# Editing an antibody Fv against a DUF2267 protein

The target is a DUF2267 domain-containing protein from Actinomycetota: MMDTRQFLNRVKDEASLPDDRQAKNITEAVLTTLHSRIKEGEADDVEATLPTEIKELWEGDIGQKITKHLGAVDKLNKGQFIARVQDKARIATTEEAEQKTKAVIKVLKEAIPDGEVKDLSAQLPEDLRDFVKAA

The starting Fv, numbered sequentially along each chain: VH: QVQLVQSGAEVKKPGSSVKVSCKASGGSFRDSYFSWVRQAPGQGLEWMGGIMPLYDFTNYAQKFQGRVTITADESTSTAYMELSSLRSEDTAVYYCARYARSDERGGIDYVWGQGTMVTVSS VL: QSVLTQPPSVSGAPGQRVTISCTGGNSNIDAGASVHWYQQLPGAAPKLLIYGADDRPSGVPDRFSGSQSGTSASLAITGLQADDEADYYCQSIDRKDVRFFFGGGTQLTVL

Folding the sequences together gives this model.
């Protein structure tokens, strides 16, 4: 069972990041973007399997929580997903943003049950689903 | 089964205020987002603001900031919208709408009140 | 404020298919934000038809469908019926401030 420390250490290793602050920053950017892409029921199911501090990074701010409750889903394809992560995490290049996104998704897949990975993947468009599978 | 029943039609003079009520029955009041939308005669829908008691969250359209107050009373399951400094162009039907989760699978239950006609005339 | 643009009117014959477009500004549809669709019959309050771009509430027939791609969303109505004659609104929600934006509405006439 992966705890918060292990999660962040895995992100640092996979994304070649120097410290926890940067690992939390990229983790939050990726997880809130993924959260926005899926329906509330699946978002709650994923959250229930995450370590305590990672749950907080997944949930995002009050606006994200309320709009999720209102049935809003951001219909992002892969390119839009990466662009949003790049913007949120203030990453210099699209290539770096893609690499770091892949790293966080890989660690997320290690941290949650395979059944939840399957369920969240079923809600993604083909390009994003393939990206999540390859990570 | 969720229902929203709004207060009755009102005739108001310019410069006065109106407070429209929206009583909810069924479902959880606290977990609901209540939206206020108006529609002037022959016009489209115009969002005014909303409230979600669970998060103690209230928000207003910029156009109405400073003139509209939206509140909720959990003990009576009633949402309120008060619009002050009324003008003739505020003549409209005022709707409340409740956004709530309809089941654990993520379904959404959107229910609208019957509307409240507010007429502003001298 | 974001602007959602709809055609002012569309028409179709009974049994035909029509689509109603909804195109938005930078921080709404362009950023992937999903839209909701509402039907307003004459003299009635609006009714939700589609939420989250393509999900249908219970009780809404499957001849109403939504889709969203790139900078636009679309409501499709197949098997047109006289009772479909109504005004249709798209609506988006700004995630940051939880602000609602309605399109100007589309009047559907069934000929």
């Amino acid at each position: 069972m992966m705890d918060t420390r292990q999660f962040l250490n895995r992100v640092k290793d996979e994304a070649s990041l120097p410290d926890d602050r940067q690992a939390k920053n990229i983790t939050e950017a990726v997880l809130t973007t993924l959260h926005s892409r899926i329906k509330e029921g699946e978002a709650d199911d994923v959250e229930a399997t995450l370590p305590t501090e990672i749950k907080e990074l997944w949930e995002g701010d009050i606006g994200q929580k309320i709009t999720k409750h209102l049935g809003a889903v951001d219909k992002l394809n892969k390119g839009q997903f990466i662009a949003r992560v790049q913007d949120k995490a203030r990453i210099a290049t699209t290539e770096e943003a893609e690499q770091k996104t892949k790293a966080v998704i890989k660690v997320l897949k290690e941290a949650i049950p395979d059944g939840e990975v399957k369920d969240l993947s079923a809600q993604l468009p083909e390009d994003l689903r393939d990206f999540v599978k390859a990570a | 089964q969720v229902q929203l029943v709004q207060s009755g039609a009102e005739v108001k003079k310019p410069g006065s205020s109106v407070k429209v009520s929206c009583k909810a029955s069924g479902g959880s009041f606290r977990d609901s987002y209540f939206s206020w939308v108006r529609q002037a005669p022959g016009q489209g829908l115009e969002w005014m603001g909303g409230i979600m008691p669970l998060y103690d969250f209230t928000n207003y359209a910029q156009k109405f900031q400073g003139r509209v107050t939206i509140t909720a009373d959990e003990s009576t399951s009633t949402a309120y919208m008060e619009l002050s400094s009324l003008r003739s162009e505020d003549t409209a039907v005022y709707y409340c709408a409740r956004y709530a989760r309809s089941d654990e699978r993520g379904g959404i239950d959107y229910v609208w009140g019957q509307g409240t006609m507010v007429t502003v005339s001298s | 404020q974001s602007v959602l643009t709809q055609p002012p009117s569309v028409s179709g014959a009974p049994g035909q298919r029509v689509t109603i477009s909804c195109t938005g500004g930078n921080s709404n549809i362009d950023a992937g934000a999903s839209v909701h669709w509402y039907q307003q019959l004459p003299g009635a309050a609006p009714k939700l038809l589609i939420y989250g771009a393509d999900d249908r509430p219970s009780g809404v027939p499957d001849r109403f469908s939504g889709s969203q791609s790139g900078t636009s969303a679309s409501l499709a109505i197949t098997g047109l019926q006289a009772d479909d004659e109504a005004d249709y609104y798209c609506q988006s929600i700004d995630r940051k401030d939880v602000r609602f934006f309605f399109g100007g509405g589309t009047q559907l006439t069934v000929l």

All structures and binding effects here were predicted by computer, and none was measured.

## Contacts across both chains

Round 1 made heavy M52->F / light V35->I / light R95->H. M52 lay against target I66 and H69, V35 had no steady contact, and R95 touched Q64 and T67 and paired with D74. Predicted affinity was essentially unchanged, so the start remained the reference. F52 kept both contacts, while H95 retained only T67, suggesting that the D74 salt bridge was dispensable or its loss offset.

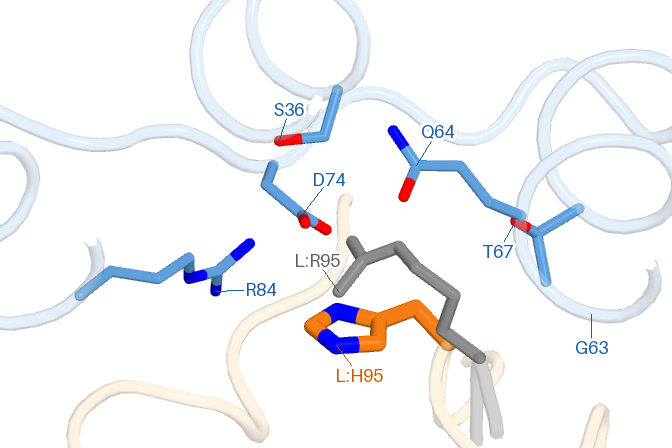
Light R95->H near target Q64, T67 and D74, with the old side chain gray, the new one orange and target residues blue. Each close-up shows one of several predicted models, with close polar atoms joined by dashes; the discussion ignores those that don't recur across predictions.

Round 2 tried heavy Y33->L / heavy R101->N / light D54->Q. Y33 touched target L70, R101 paired with E40 and D44, and D54 with K75. The result was a large predicted loss. N101 hydrogen-bonded to E40, but the neutral amides could not form those salt bridges. Other residues also lost hold of L70, probably adding to the cost.

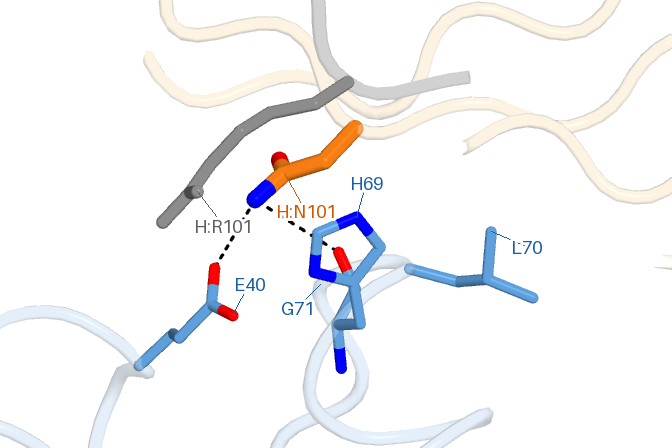
Heavy R101->N near target E40 and H69, with the old binder overlaid on the new pose.

Round 3 combined heavy D31->N / heavy G106->D / light D30->E. Only D31 had a steady contact, a backbone hydrogen bond to target H69. Predicted affinity increased, and this became the reference. D106 met K39 and hydrogen-bonded to the G41 backbone, neighboring heavy R105 settled against G41, and E30's backbone bonded to Q80. Better anchoring of CDR-H3 is a plausible cause, though no edit was isolated.

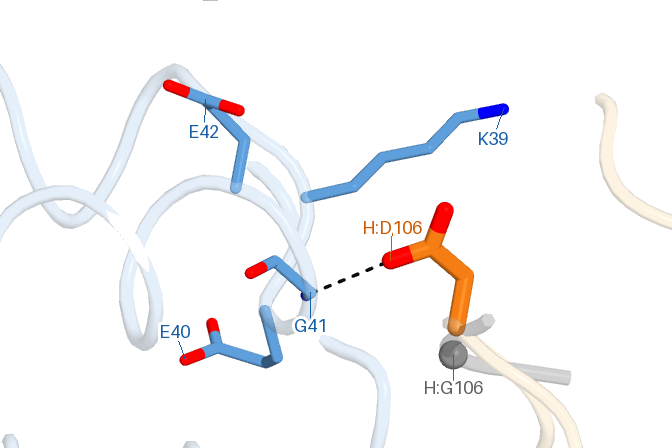
Heavy G106->D beside target K39, E40 and G41.

## CDR-H3 and the light-chain loops

Round 4 made heavy R101->I / heavy D106->G / light G32->F. R101 engaged target E40 and D44, D106 held K39 and G41, and G32 bonded backbone to backbone with K75. This was predicted to destabilize the complex severely. Both heavy positions disengaged, heavy R105 lost its salt bridges to E42 and D45, and F32 only grazed D74 and R84. CDR-H3 apparently needed its polar grip on this acidic patch.

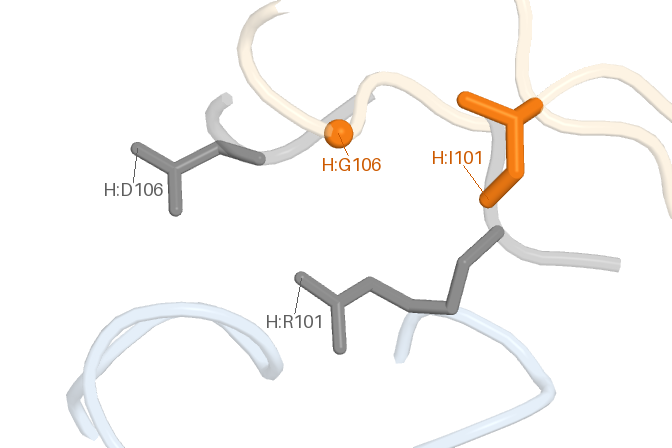
Heavy R101->I / heavy D106->G, with the old binder overlaid on the new pose and no target residue near enough to draw.

In round 5 came heavy Y55->P / heavy D106->A / light S34->D. Y55 rested on target I62 and K65, D106 on K39 and G41, and S34 hydrogen-bonded to the V73 backbone. Predicted affinity fell sharply. The complex could not be modelled reliably, so contacts offer no explanation.

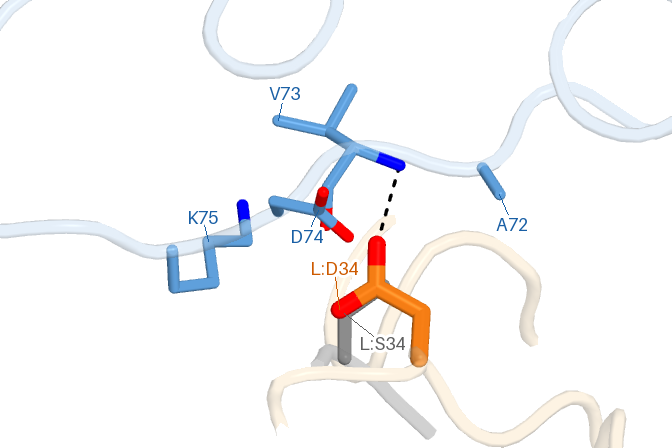
Light S34->D near target V73 and D74.

Round 6 tested heavy R105->N / light G32->Q / light R95->H. R105 paired with target E42 and D45, G32 bonded to K75, and R95 paired with D74. The variant was a poorer predicted binder. Q32 kept its backbone bond and added L76 and R84, but N105 lost contact and H95 touched only T67. Since H95 was tolerated in round 1, losing R105 is the likelier cause.

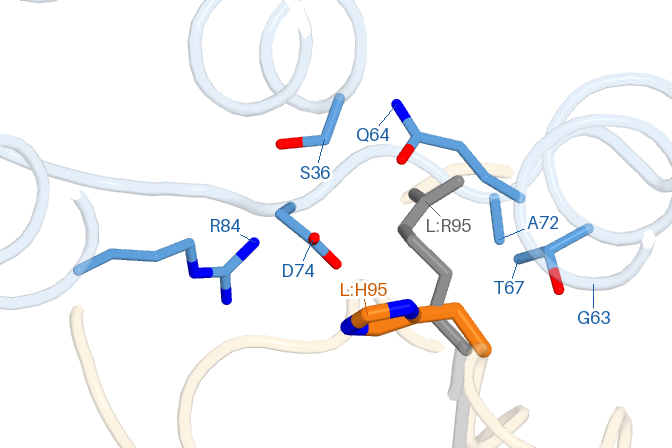
Light R95->H near target T67, D74 and R84.

Round 7 introduced light S34->W / light D54->Y / light K96->H. S34 bonded to target V73, D54 paired with K75, and K96 had no steady partner. Predicted affinity decreased. W34 added packing on A72 and V73, and Y54 leaned on K75 without a salt bridge. Heavy-chain contacts with I62 and I66 slipped, so the bulky rings may have shifted the fit.

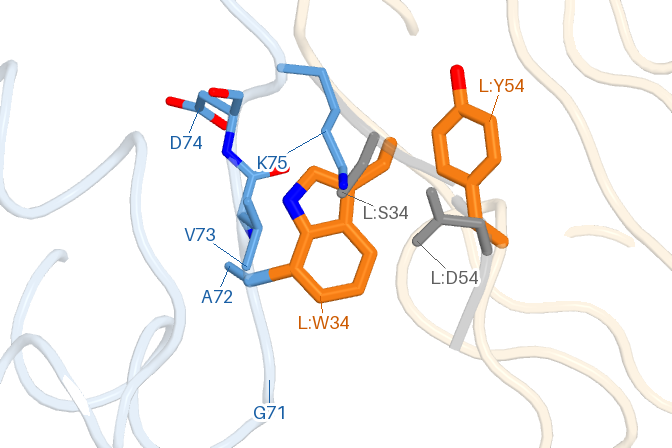
Light S34->W / light D54->Y along target A72 to K75.

## Around target E40 and L70

Round 8 made heavy Y33->F / heavy R101->G / light Y51->F. Y33 touched target I66 and L70, R101 engaged E40 and D44, and framework Y51 touched G71. The edits were predicted to impair binding. F33 kept its contacts, but G101 made only a backbone bond to H69, and heavy D106 released K39 and G41. Glycine may have loosened the loop as well as removing a charge.

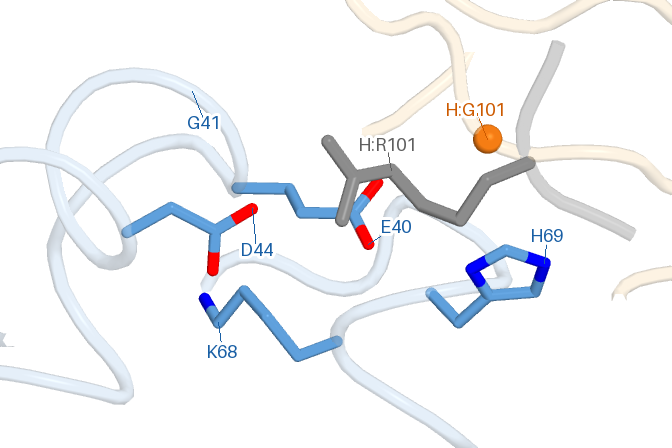
Heavy R101->G near target E40, D44 and H69.

Round 9 brought heavy R101->I / light R95->K / light V98->A. R101 paired with target D44, R95 with D74, and V98 touched G63. A predicted loss followed. K95 preserved its salt bridge, whereas I101 and A98 had no steady contacts. Isoleucine presumably had little to offer acidic partners.

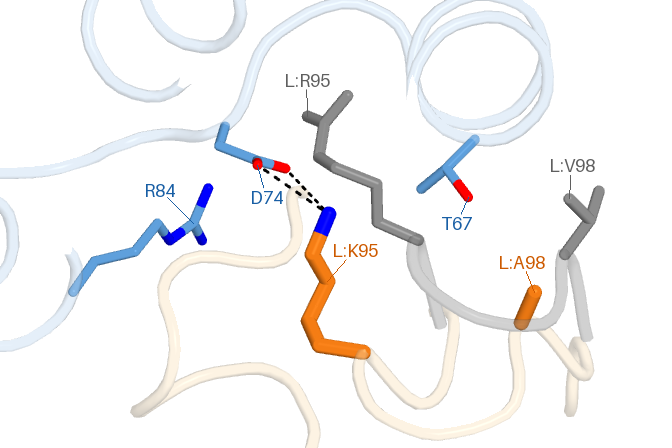
Light R95->K / light V98->A near target T67, D74 and R84, with the old binder overlaid on the new pose.

Round 10 used heavy Y99->L / heavy R101->K / light S34->M. Y99 lay on target L70, R101 engaged E40 and D44, and S34 bonded to V73. Predicted affinity dropped. L99 still touched L70, K101 paired with E40 rather than D44, and M34 traded V73 for A72 and D74. Keeping the charge was not enough in this combination, although any of the edits could be responsible.

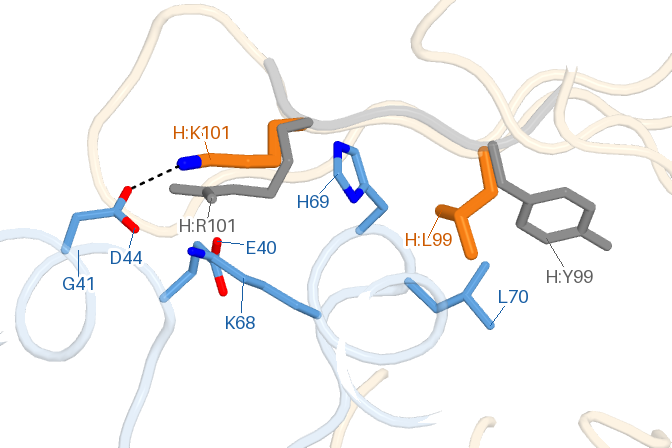
Heavy Y99->L / heavy R101->K near target E40, D44 and L70.

## The target loop from G71 to K75 and its surroundings

Round 11 paired heavy Y55->P with light S34->I / light G52->F. Y55 touched target I62 and K65, S34 bonded to V73, and G52 skimmed G71, V73 and K75. This was a far poorer predicted binder. F52 covered G71 through V73, but I34 lost the hydrogen bond and P55 touched only I66. Proline probably could not replace tyrosine's broad contact with the helix.

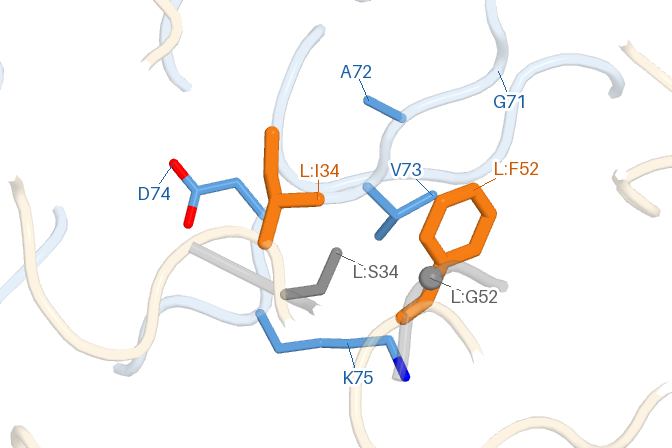
Light S34->I / light G52->F beside target G71, A72 and V73.

Round 12 tried heavy A100->Q / heavy R105->N / light I93->H. A100 grazed target H69, R105 paired with E42 and D45, and I93 grazed T67. The set was predicted to destabilize the complex. H93 pressed closer to T67, but N105 again lost contact, implicating the missing salt bridges.

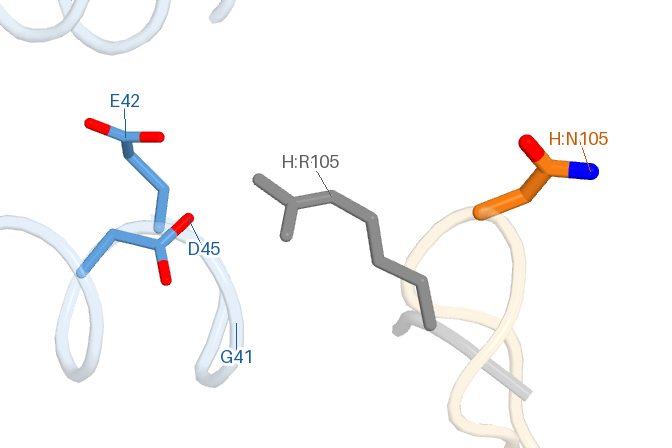
Heavy R105->N near target G41, E42 and D45.

Round 13 made heavy I108->H / light G32->D / light Y51->R. I108 touched target L70 and G71, G32 bonded to K75, and Y51 touched G71. Predicted affinity declined. H108 added hydrogen bonds to E40, H69 and G71, and D32 paired with R84, but R51 disengaged. Backbone bonds from light residues 30 to 32 also vanished, perhaps outweighing the additions.

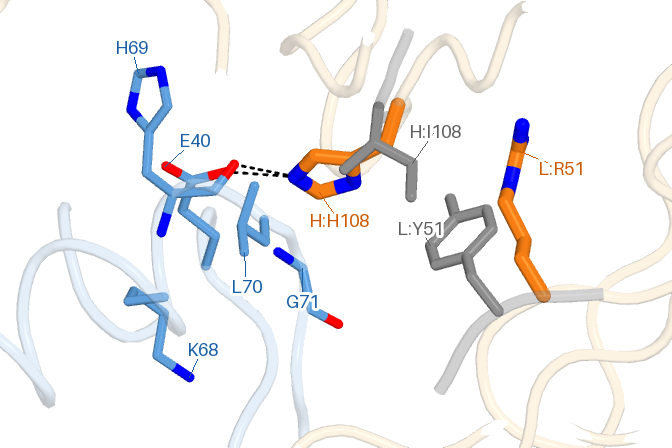
Heavy I108->H / light Y51->R near target E40, H69 and G71.

Round 14 tested light D54->N / light D55->E / light I93->D. D54 paired with target K75, D55 with K39, and I93 grazed T67. Predicted binding held roughly level, and the reference stayed. E55 kept its salt bridge while N54 only brushed K75, suggesting that the K75 pairing was not essential.

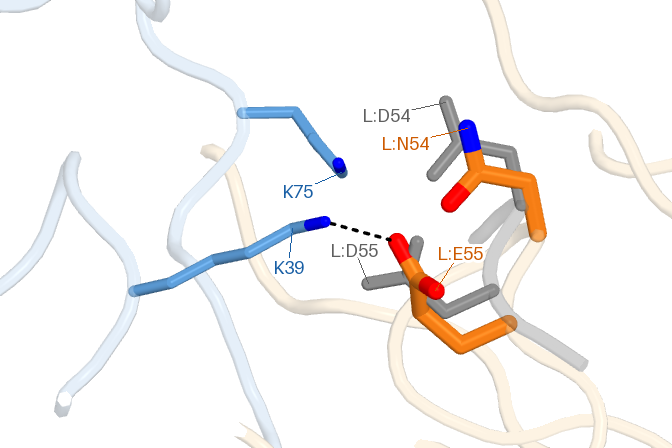
Light D54->N / light D55->E near target K75 and K39.

## The helix around I66 and the K39 patch

Round 15 combined heavy M52->F / heavy I108->V / light D94->R. M52 touched target H69, I108 touched L70 and G71, and D94 had no steady contact. The edits were predicted to improve binding and formed the new reference. F52 reached both I66 and H69, V108 and R94 made only glancing contacts, and light S34 regained a second bond to V73. The ring may suit this helix, but it brought no net gain in round 1, so credit remains uncertain.

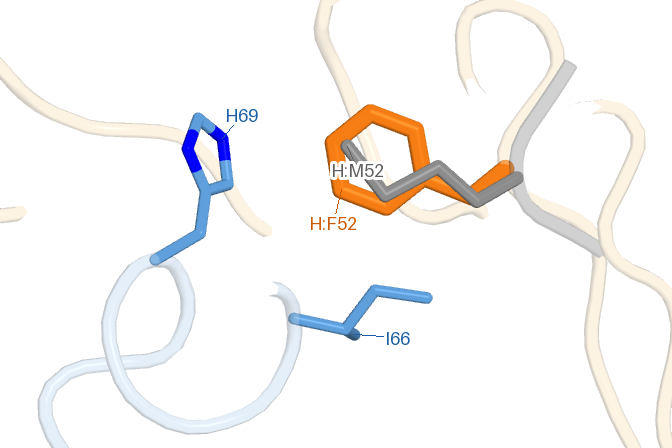
Heavy M52->F against target I66 and H69.

Round 16 made heavy Y33->F / heavy A100->G / heavy D106->G. Y33 touched target L70, A100 grazed H69, and D106 held K39 and G41. Predicted affinity decreased. F33 and G100 kept their contacts, but G106 let go and heavy R105 lost G41 and E42, suggesting that D106 positions its neighbor.

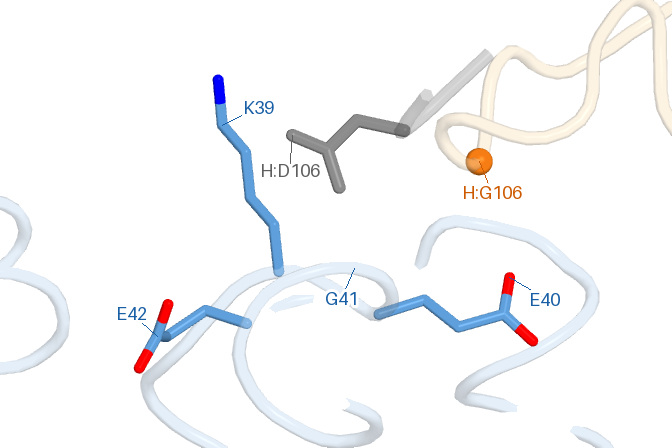
Heavy D106->G near target K39, G41 and E42.

Round 17 tried heavy N31->D / heavy D106->G / light F100->I. N31's backbone bonded to target H69, D106 held K39 and G41, and F100 touched L70. The outcome was a predicted loss. D31 kept its bond, I100 lost L70, and heavy R105 again released G41 and E42. Both reduced packing and a looser CDR-H3 probably contributed.

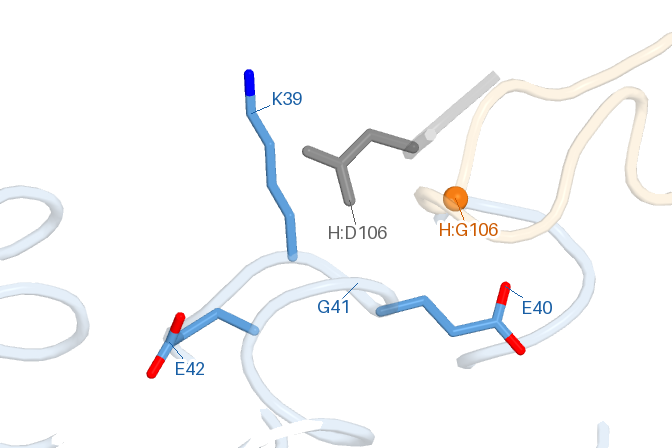
Heavy D106->G beside target K39, E40 and G41.

## What this target wants from a binder

The best design came from round 15 and was a far better predicted binder than the start, with a confidently modelled interface. It carried heavy D31->N / heavy M52->F / heavy G106->D / heavy I108->V / light D30->E / light D94->R.

Its sequence: VH: QVQLVQSGAEVKKPGSSVKVSCKASGGSFRNSYFSWVRQAPGQGLEWMGGIFPLYDFTNYAQKFQGRVTITADESTSTAYMELSSLRSEDTAVYYCARYARSDERDGVDYVWGQGTMVTVSS VL: QSVLTQPPSVSGAPGQRVTISCTGGNSNIEAGASVHWYQQLPGAAPKLLIYGADDRPSGVPDRFSGSQSGTSASLAITGLQADDEADYYCQSIRRKDVRFFFGGGTQLTVL

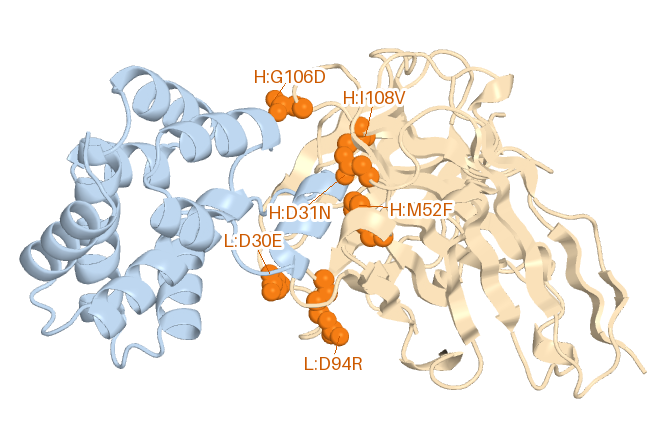
The final complex, with the target pale blue, the binder pale orange and side chains changed from the start as orange spheres.

The predictions favor a charged CDR-H3: heavy R101 against target E40, heavy R105 pairing with E42 and D45, and heavy D106 holding K39 and G41. Every variant replacing one of these fared worse, though always alongside other edits.

They also favor aromatic cover for the target helix, with heavy F52, Y55 and F57 spanning I62 to H69, and heavy Y33, heavy Y99 and light F100 around L70. Along the following target loop, small light G32 and S34 supply hydrogen bonds to K75 and V73. Light D54 and R95 appear more negotiable.

The predictions argue against proline at heavy 55, larger residues at light 32 or 34, and new contacts gained at the expense of existing backbone bonds or the CDR-H3 salt bridges.